The target was the sulfur carrier protein FdhD from Pseudomonadota, shown as the stretch that was modelled, which may be a single domain: MADHRDEAPEGTRTYALRRLPLTDGGMNLHDVVRTVPLEVPVAIEFGGIGYAVMMATPIDLPDFIAGFAISEGLASLDEIETPAIVMHGGGWIARMPIPARSTERVAQRARTRLSESGCGLCGMDSIAAVLAPLPPLTARPGGDAAAVAHALASLGERQTLGRASGATHIAALCLADGRIVMAREDVGRHNALDKLIGAAAAADLGFADHFVLMSSRCSQELVEKCVRAGIPALVTISAPTSFAVDRAREAGLTLLCLARRDSALVANDPLGLFAP

The binder was a 71-residue minibinder made of three helices, and this was its starting sequence: DREFWEEVAELARRINDLENGKIKYELTQKLFEVMKLAIDAAEGEVDPEEAERRISRLMREIREQLREQEQ

Predicted complex (target, then binder):
């Protein structure tokens, strides 16, 4: 019992906490040991330019920065070069080159944000990002109802951090028959997807005839990251927003949400994969 | 050390919650520089005492601007 100090999976920390039972008025308040995922600052540098400081779980960081470059539209899957990761204590810098054609875009985004007085917008949900047209999806999705059920049934086996801590999101790349071939985890759902995209790029895996399964809610940002990365189908365990559904329909992204062992809501199916 | 990086993480969260995009970007760049100085000093790339002075100044500036934005 007392040997949990540093036995937790990488990317987690163990705490001595107390459980307060709510059904007995707190009479059985008792000590417990709880493992939680780490959330640390990761400074992102593209082409020598400081781009962002992201809060992430510090595992699979080469995949993270590579996927982030792709989902930001700065590089394609076949343009990823080896990232460099540097750390000291609890802080990380992730560095990656980007294609020369994207260097001006990174600098322009920096200049635009610096020159905009009183903007008030932030993150991936800025008005400019929300209104920008998405590239066309060219890859065909794979899967059917049985494949989605198969992937859902096996997802827990791939969620190493989530099993240890219960507080991560997982993104899984699934074949048309529902087998999970790759999975990545993070405290942030967008980070988990970026890690998966980067891992796929490093493995020379495309997304054609596949689908991505995520344990999270479906945000507009997840939809846009999928489309920019060429992911043709997204399945989320939790609910979408109206904006996420509308963006998926605009882009032609196959989208299933509220996916459970016994049902899923088909929010968009432009190719009829889930029609009887 | 652990206390330093925990403060960096707190500042990152507060910066990421800002609605003013210009200020958010400016503070993000300052925090990036803080992190880079700390790591470079640990790697022997910059003088540790110079790095500490610059970090202290940048952190003070970030804290002050965050307080102004959060009022």
């Amino acid at each position: 019992m007392a040997d949990h100090r540093d036995e937790a999976p990488e990317g987690t920390r163990t705490y001595a906490l107390r459980r307060l039972p709510l059904t007995d008025g707190g009479m059985n308040l008792h000590d417990v040991v709880r493992t939680v995922p780490l959330e640390v600052p990761v400074a992102i540098e593209f082409g020598g330019i400081g781009y962002a400081v992201m809060m992430a779980t510090p595992i699979d960081l080469p995949d993270f920065i590579a996927g982030f470059a792709i989902s930001e539209g700065l590089a394609s899957l076949d343009e990823i070069e080896t990232p460099a990761i540097v750390m000291h204590g609890g802080g990380w810098i992730a560095r990656m080159p980007i294609p020369a054609r994207s260097t001006e875009r990174v600098a322009q985004r920096a200049r635009t944000r610096l020159s905009e007085s009183g903007c008030g917008l932030c993150g991936m949900d800025s008005i400019a990002a929300v209104l920008a047209p998405l590239p066309p999806l060219t890859a065909r999705p794979g899967g059917d109802a049985a494949a989605v059920a198969h992937a859902l049934a096996s997802l827990g086996e791939r969620q190493t951090l989530g099993r240890a801590s219960g507080a991560t999101h997982i993104a899984a790349l699934c074949l048309a028959d529902g087998r999970i071939v790759m999975a990545r985890e993070d405290v942030g759902r967008h980070n988990a997807l970026d890690k998966l995209i980067g891992a796929a790029a490093a493995a020379d895996l495309g997304f054609a005839d596949h689908f991505v399964l995520m344990s999270s809610r479906c945000s507009q940002e997840l939809v846009e990251k999928c489309v920019r990365a060429g992911i043709p189908a997204l399945v989320t365990i939790s609910a979408p927003t109206s904006f996420a559904v509308d963006r998926a329909r605009e882009a032609g992204l196959t989208l299933l949400c509220l996916a459970r062992r016994d049902s899923a809501l088909v929010a968009n199916d432009p190719l009829g994969l889930f029609a009887p | 050390d652990r206390e330093f990086w925990e403060e960096v993480a707190e500042l990152a969260r507060r910066i990421n919650d800002l609605e003013n995009g210009k200020i958010k970007y400016e503070l993000t760049q300052k925090l990036f520089e803080v992190m880079k100085l700390a790591i470079d000093a640990a790697e022997g790339e910059v003088d540790p005492e110079e790095a500490e002075r610059r970090i202290s100044r940048l952190m003070r500036e970030i804290r002050e601007q965050l307080r102004e934005q959060e009022q």

The site on the target was built mostly from strands. Pro41 to Glu45, Gly50 to Met55, and Val86 to Ile93 formed a largely nonpolar surface, with the glycines Gly89, Gly90 and Gly91 in and beside a loop. Around it sat charged residues: Arg13, Glu39, Arg95, Arg109 and Arg113. The binder laid two helices across this surface. Helix 1 contributed Trp5, Val8, Ala9 and Arg13, while helix 2 contributed a longer row that included Tyr25, Thr28, Gln29, Phe32, Met35, Lys36 and Ile39. Helix 3 made no listed contact with the target. Everything here, from the shapes of the complexes to the effects on binding, was calculated by computer and never tested in a laboratory.

Each variant was compared with the baseline, meaning the best design up to that point.

The first variant combined glutamate 19 to isoleucine with lysine 22 to leucine, and it was predicted to bind about as well as the baseline, which stayed as it was. Glu19, in the loop between helices 1 and 2, had paired backbone to backbone with the target's Gly120; Ile19 only grazed that residue. Leu22, near the start of helix 2, settled against the target's Arg113, where Lys22 had made only slight contact. The binder's Tyr25 also lost its contact with the target's Leu114. Gains and losses may simply have offset each other.

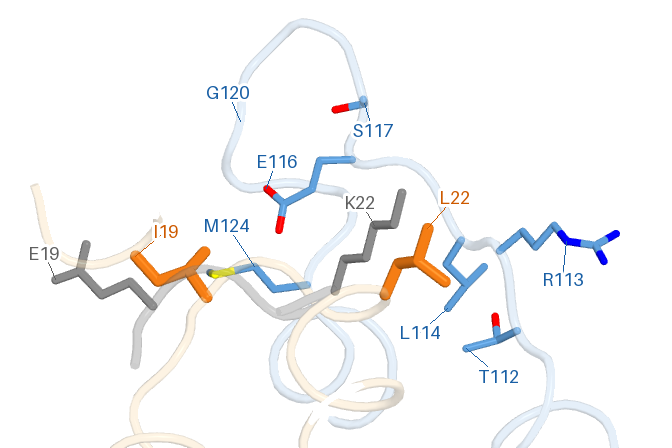
Lysine 22 to leucine and glutamate 19 to isoleucine, near the target's Arg113, Leu114 and Gly120, with the old side chains in gray, the new ones in orange and the target's residues in blue. In every panel, a dashed line is a polar contact in that particular model; the discussion ignores those that don't recur across predictions.

Swapping in lysine for arginine 2 was expected to leave the binder an equally good partner for the target, so the baseline did not change. Arg2, at the start of helix 1, sat close to the target's Arg13, a pairing of two positive charges. Lys2 made no steady contact, though it kept the positive charge, which may be why so little changed. Elsewhere, the side chain of the binder's Tyr25 gained a hydrogen bond to the backbone of the target's Ala110.

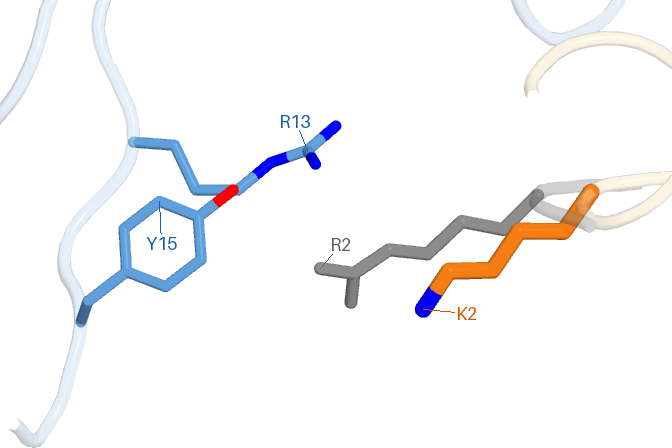
Arginine 2 to lysine, beside the target's Arg13 and Tyr15.

Next came asparagine 20 to serine together with phenylalanine 32 to serine; relative to the baseline, predicted binding held roughly level, and neither replacement was kept. Phe32, midway along helix 2, had rested on the target's Ala43, Glu45, Gly50 and Val53. The much smaller, polar Ser32 only skimmed them. Ser20, in the loop, lost a faint contact with Gly118, and the binder's Tyr25 and Lys36 let go of Leu114 and Ile93. With this much contact gone, a drop would have been easy to imagine, and the contacts do not explain why none was predicted.

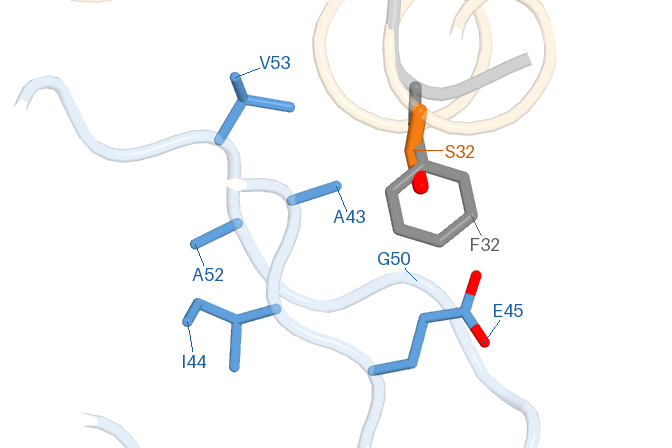
Phenylalanine 32 to serine, facing the target's Ala43, Glu45, Gly50 and Val53.

The variant joining arginine 2 to glycine and glutamate 43 to leucine was predicted to bind better than the baseline, and it became the new one. Gly2 had no side chain to bring near the target's Arg13, so the clash of like charges was gone. Glu43, toward the end of helix 2, had packed against the target's Val86, and Leu43 touched it only lightly. One plausible reason for the gain is that both replacements removed a charge poorly matched to its surroundings, but the two were never separated.

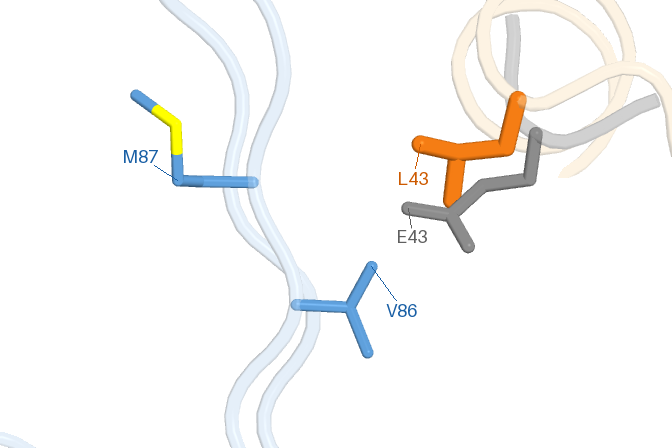
Glutamate 43 to leucine, beside the target's Val86 and Met87.

Swapping in valine for alanine 9 was predicted to leave a far weaker binder, and the baseline stood. Ala9 lay on the face of helix 1 that pressed against the target's Pro41 and Met55. With Val9 the model gave no dependable placement, so there were no new contacts to read. Since this was the only replacement, the predicted loss belongs to it. Valine is bulkier than alanine, and the likeliest reading is that this close-packed spot had no room for the extra size.

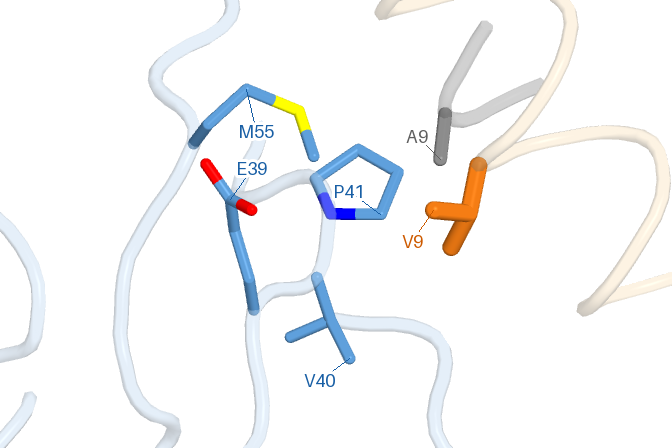
Alanine 9 to valine, against the target's Pro41 and Met55.

Then glutamate 26 to glutamine was paired with leucine 43 to isoleucine; relative to the baseline, predicted binding got worse, and both were dropped. Residue 26, on helix 2, had no steady contact with the target before or after. Leu43 had lightly touched the target's Val86, and Ile43 lost even that. Such a small change in contact hardly accounts for the result, and the pair leaves open which replacement mattered.

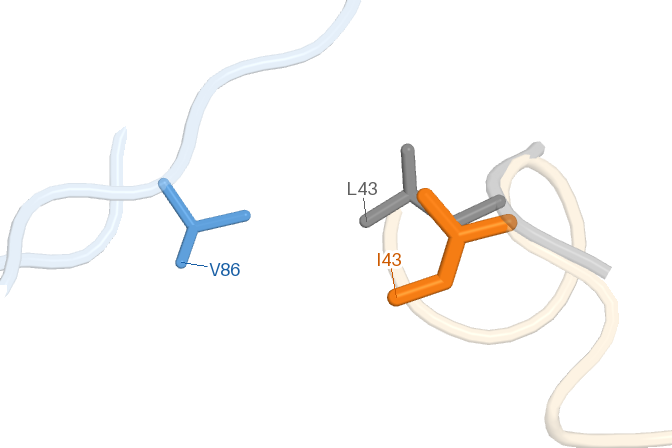
Leucine 43 to isoleucine, near the target's Val86.

The variant with tryptophan 5 to leucine and leucine 31 to phenylalanine was predicted to bind far more weakly than the baseline, which was retained. Trp5, near the start of helix 1, had spread over the target's Gly89, Gly90 and Gly91. Leu31, on helix 2, had only brushed Val53. The variant's pose was too uncertain to show what replaced these contacts. Leucine is smaller than tryptophan and lacks its flat aromatic surface, so poorer cover of the glycines is a reasonable suspicion, though the change at position 31 could have contributed.

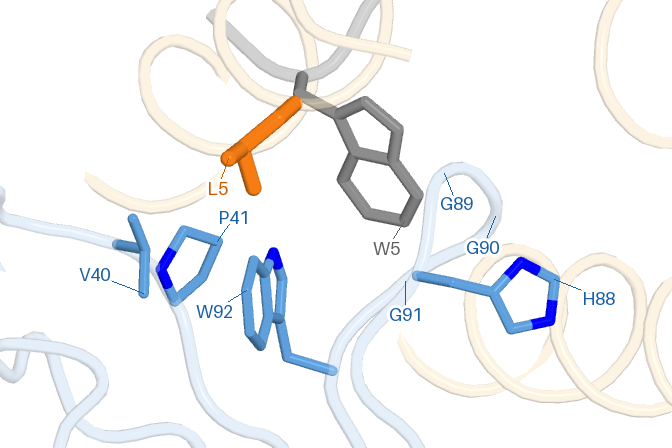
Tryptophan 5 to leucine, over the target's Gly89, Gly90 and Gly91.

Swapping in arginine for glycine 21 was predicted to leave the binder a better match for the target, and this replacement was carried forward. Gly21, at the beginning of helix 2, had just reached the target's Glu116; Arg21 instead made slight contact with Ser126. Over on helix 1, the binder's Ala12 came to rest on the target's Met55. As a lone replacement it can be credited with the predicted gain, but these modest contacts do not say how it arose.

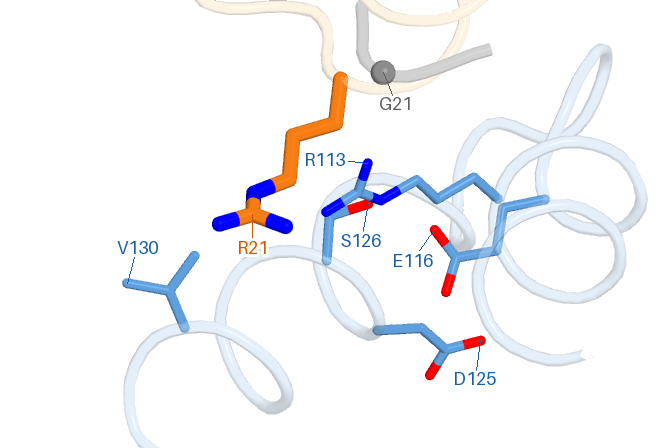
Glycine 21 to arginine, near the target's Glu116 and Ser126.

Another variant brought together arginine 13 to tyrosine and isoleucine 39 to valine; relative to the baseline, predicted binding fell dramatically, so neither was kept. On helix 1, Arg13 had packed on the target's Met55. Tyr13 kept that contact and added packing and a hydrogen bond to Glu39. On helix 2, Ile39 had covered the target's Trp92 and Ile93, while the shorter Val39 held only Ile93. Trp5 also lost its side-chain hydrogen bond to the backbone of the target's His88, although Phe32 picked up Ile44. The lost nonpolar cover around Trp92 may have hurt, but the two replacements were not told apart here.

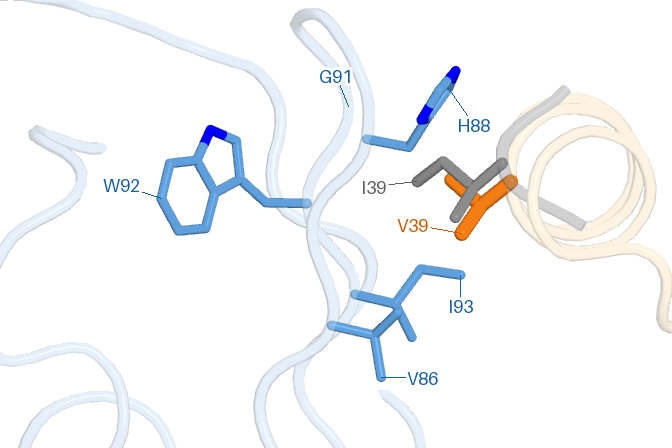
Isoleucine 39 to valine, against the target's Trp92 and Ile93.

The variant carrying aspartate 17 to alanine, glutamate 19 to serine and lysine 24 to phenylalanine was predicted to bind better than the baseline, and all three replacements were adopted. None of the original side chains had steady contact with the target. Ala17, at the end of helix 1, and Ser19, in the loop, still had none, but Phe24, on helix 2, now touched the target's Arg109 lightly. The binder's Tyr25 shifted from Ala110 to Arg109 as well. Replacing a positive lysine with an aromatic ring near a positive arginine could have helped, although the three changes cannot be ranked.

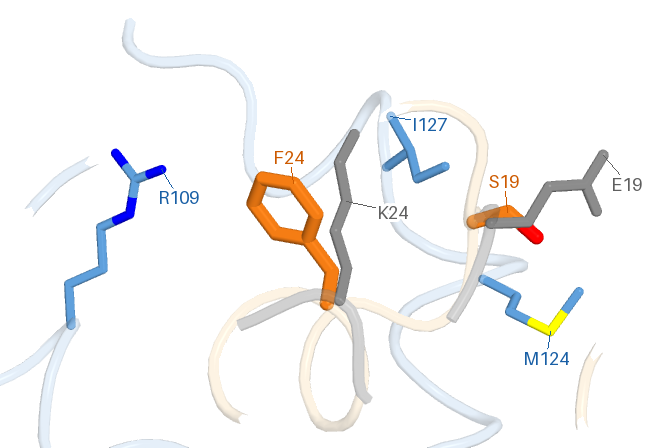
Glutamate 19 to serine and lysine 24 to phenylalanine, around the target's Arg109, Met124 and Ile127.

Swapping in valine for alanine 12 and glycine for alanine 42 was predicted to leave a stronger binder, which became the baseline. Ala12, on helix 1, had made only light contact with the target's Val53 and Met55; Val12 packed firmly on Val53, Met54 and Met55. On helix 2, Gly42 eased off the target's His88, while the binder's Ile39 extended onto His88 and Gly91. Some contacts went the other way, including Ala9 with Pro41 and Lys22 with Arg113. The added nonpolar bulk at position 12 fits a nonpolar patch, but Gly42 may share in the effect.

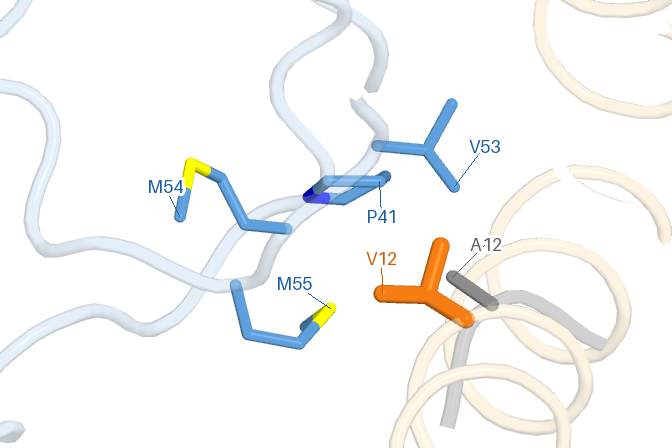
Alanine 12 to valine, against the target's Val53, Met54 and Met55.

Tryptophan 5 to proline was then tried along with glycine 42 to leucine; relative to the baseline, predicted binding collapsed, and both replacements were discarded. Trp5 had been packing on the target's Pro41, Gly90 and Gly91, and Gly42 had lain lightly against His88. No trustworthy pose emerged for either new side chain. Proline removes the broad aromatic surface and also tends to disrupt a helix, so it is a natural suspect, but Leu42 was changed at the same time.

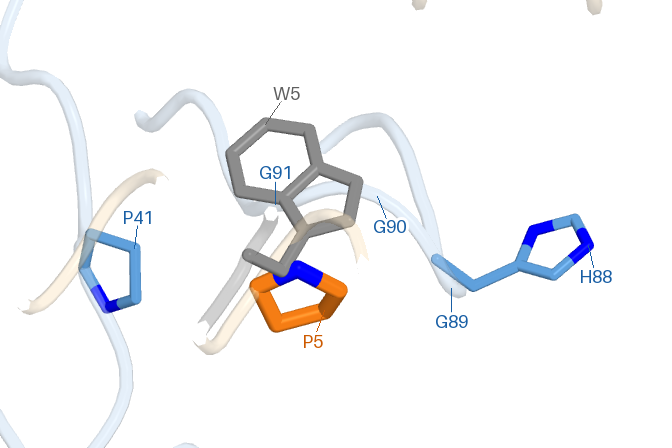
Tryptophan 5 to proline, beside the target's Pro41, Gly90 and Gly91.

The variant with arginine 13 to tyrosine, methionine 35 to valine and glutamate 64 to glutamine was predicted to bind on a par with the baseline, which remained in place. Arg13 had formed a salt bridge with the target's Glu39; Tyr13 replaced it with a hydrogen bond and packing on the same residue, and both rested on Met55. Met35, in the middle of helix 2, had reached Pro41, Val42, Ala43 and Val53, whereas the shorter Val35 kept only Ala43. The binder's Asn16 lost its hydrogen bond to the backbone of Val53. Residue 64, on helix 3, touched nothing steadily either way. The surviving link to Glu39 may have cushioned the other losses.

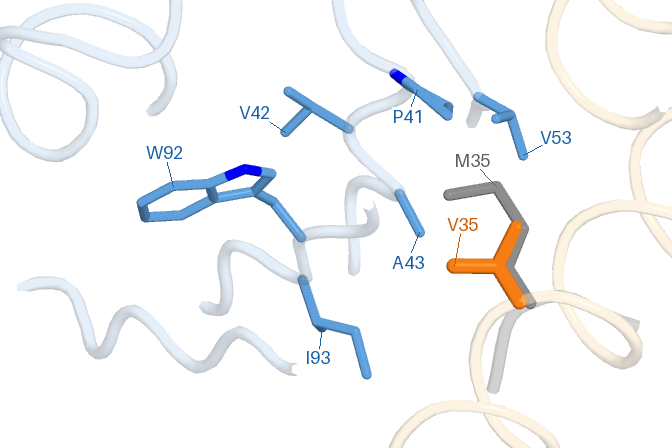
Methionine 35 to valine, facing the target's Pro41, Val42, Ala43 and Val53.

Swapping in tyrosine for arginine 13, alanine for proline 48 and glutamate for arginine 54 was predicted to leave the binder about equally good, so the baseline was unchanged. Tyr13 again exchanged the salt bridge with the target's Glu39 for a hydrogen bond and packing, and stayed on Met55. Positions 48 and 54, both on helix 3, had no steady contact before or after, and the binder's Gln29 lost Ala110. Both side chains at position 13 can engage Glu39, which probably explains the small effect.

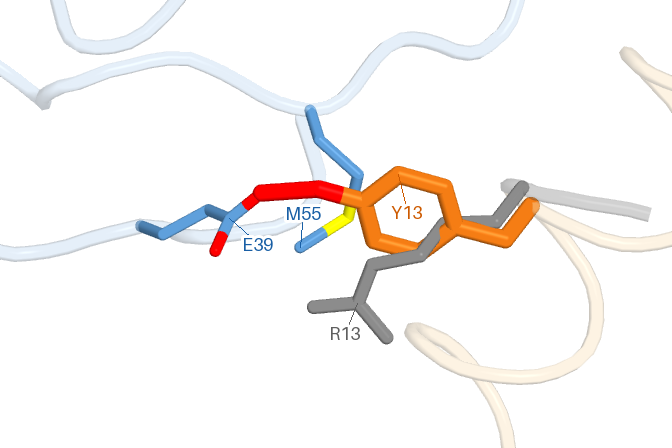
Arginine 13 to tyrosine, near the target's Glu39 and Met55.

The best design overall was therefore the one that took up valine 12 and glycine 42, on top of glycine 2, leucine 43, arginine 21, alanine 17, serine 19 and phenylalanine 24. It was predicted to bind far more strongly than the starting design, and its sequence was: DGEFWEEVAELVRRINALSNRKIFYELTQKLFEVMKLAIDAGLGEVDPEEAERRISRLMREIREQLREQEQ

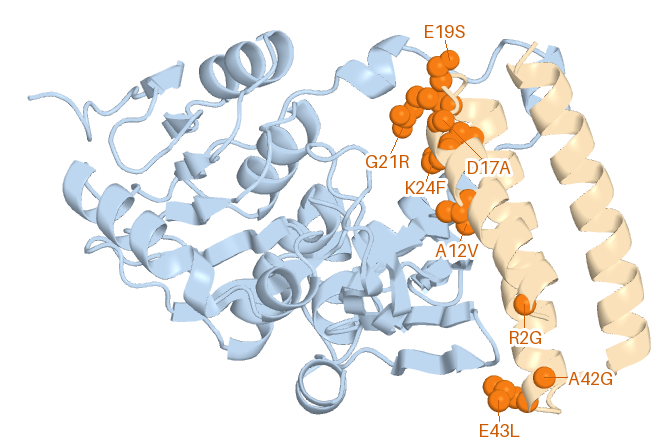
The whole final complex, with the target in pale blue, the binder in pale orange, and the side chains that differ from the start as orange spheres.

For this target, the predictions favor a binder whose first two helices lay a snug, mostly nonpolar face on the strands. On helix 1, position 5 appears to want tryptophan over Pro41 and the glycines: both variants that lost it fared far worse, though each carried a second change. Position 9 wants something as small as alanine, the clearest warning here, while position 12 seems to welcome valine against Val53, Met54 and Met55. Position 13 needs a partner for Glu39, and either arginine or tyrosine appears to serve.

On helix 2, isoleucine 39 is best kept over Trp92 and Ile93. Its change to valine came with a steep predicted loss, and the tyrosine 13 that accompanied it was tolerated in later variants, albeit in a changed background. Leucine is the safer choice at position 43, with less certainty. Phenylalanine 32 and methionine 35 cover much of the surface, yet variants that trimmed them held level, so broad contact alone does not prove a position critical. Near the target's arginines, the predictions lean toward avoiding extra positive charge, as at positions 2 and 24, but lysine 2 was no worse than arginine, and arginine 21 helped close to Glu116 and Ser126. Above all, avoid added bulk at position 9, and be wary of giving up the broad aromatic side chain at position 5.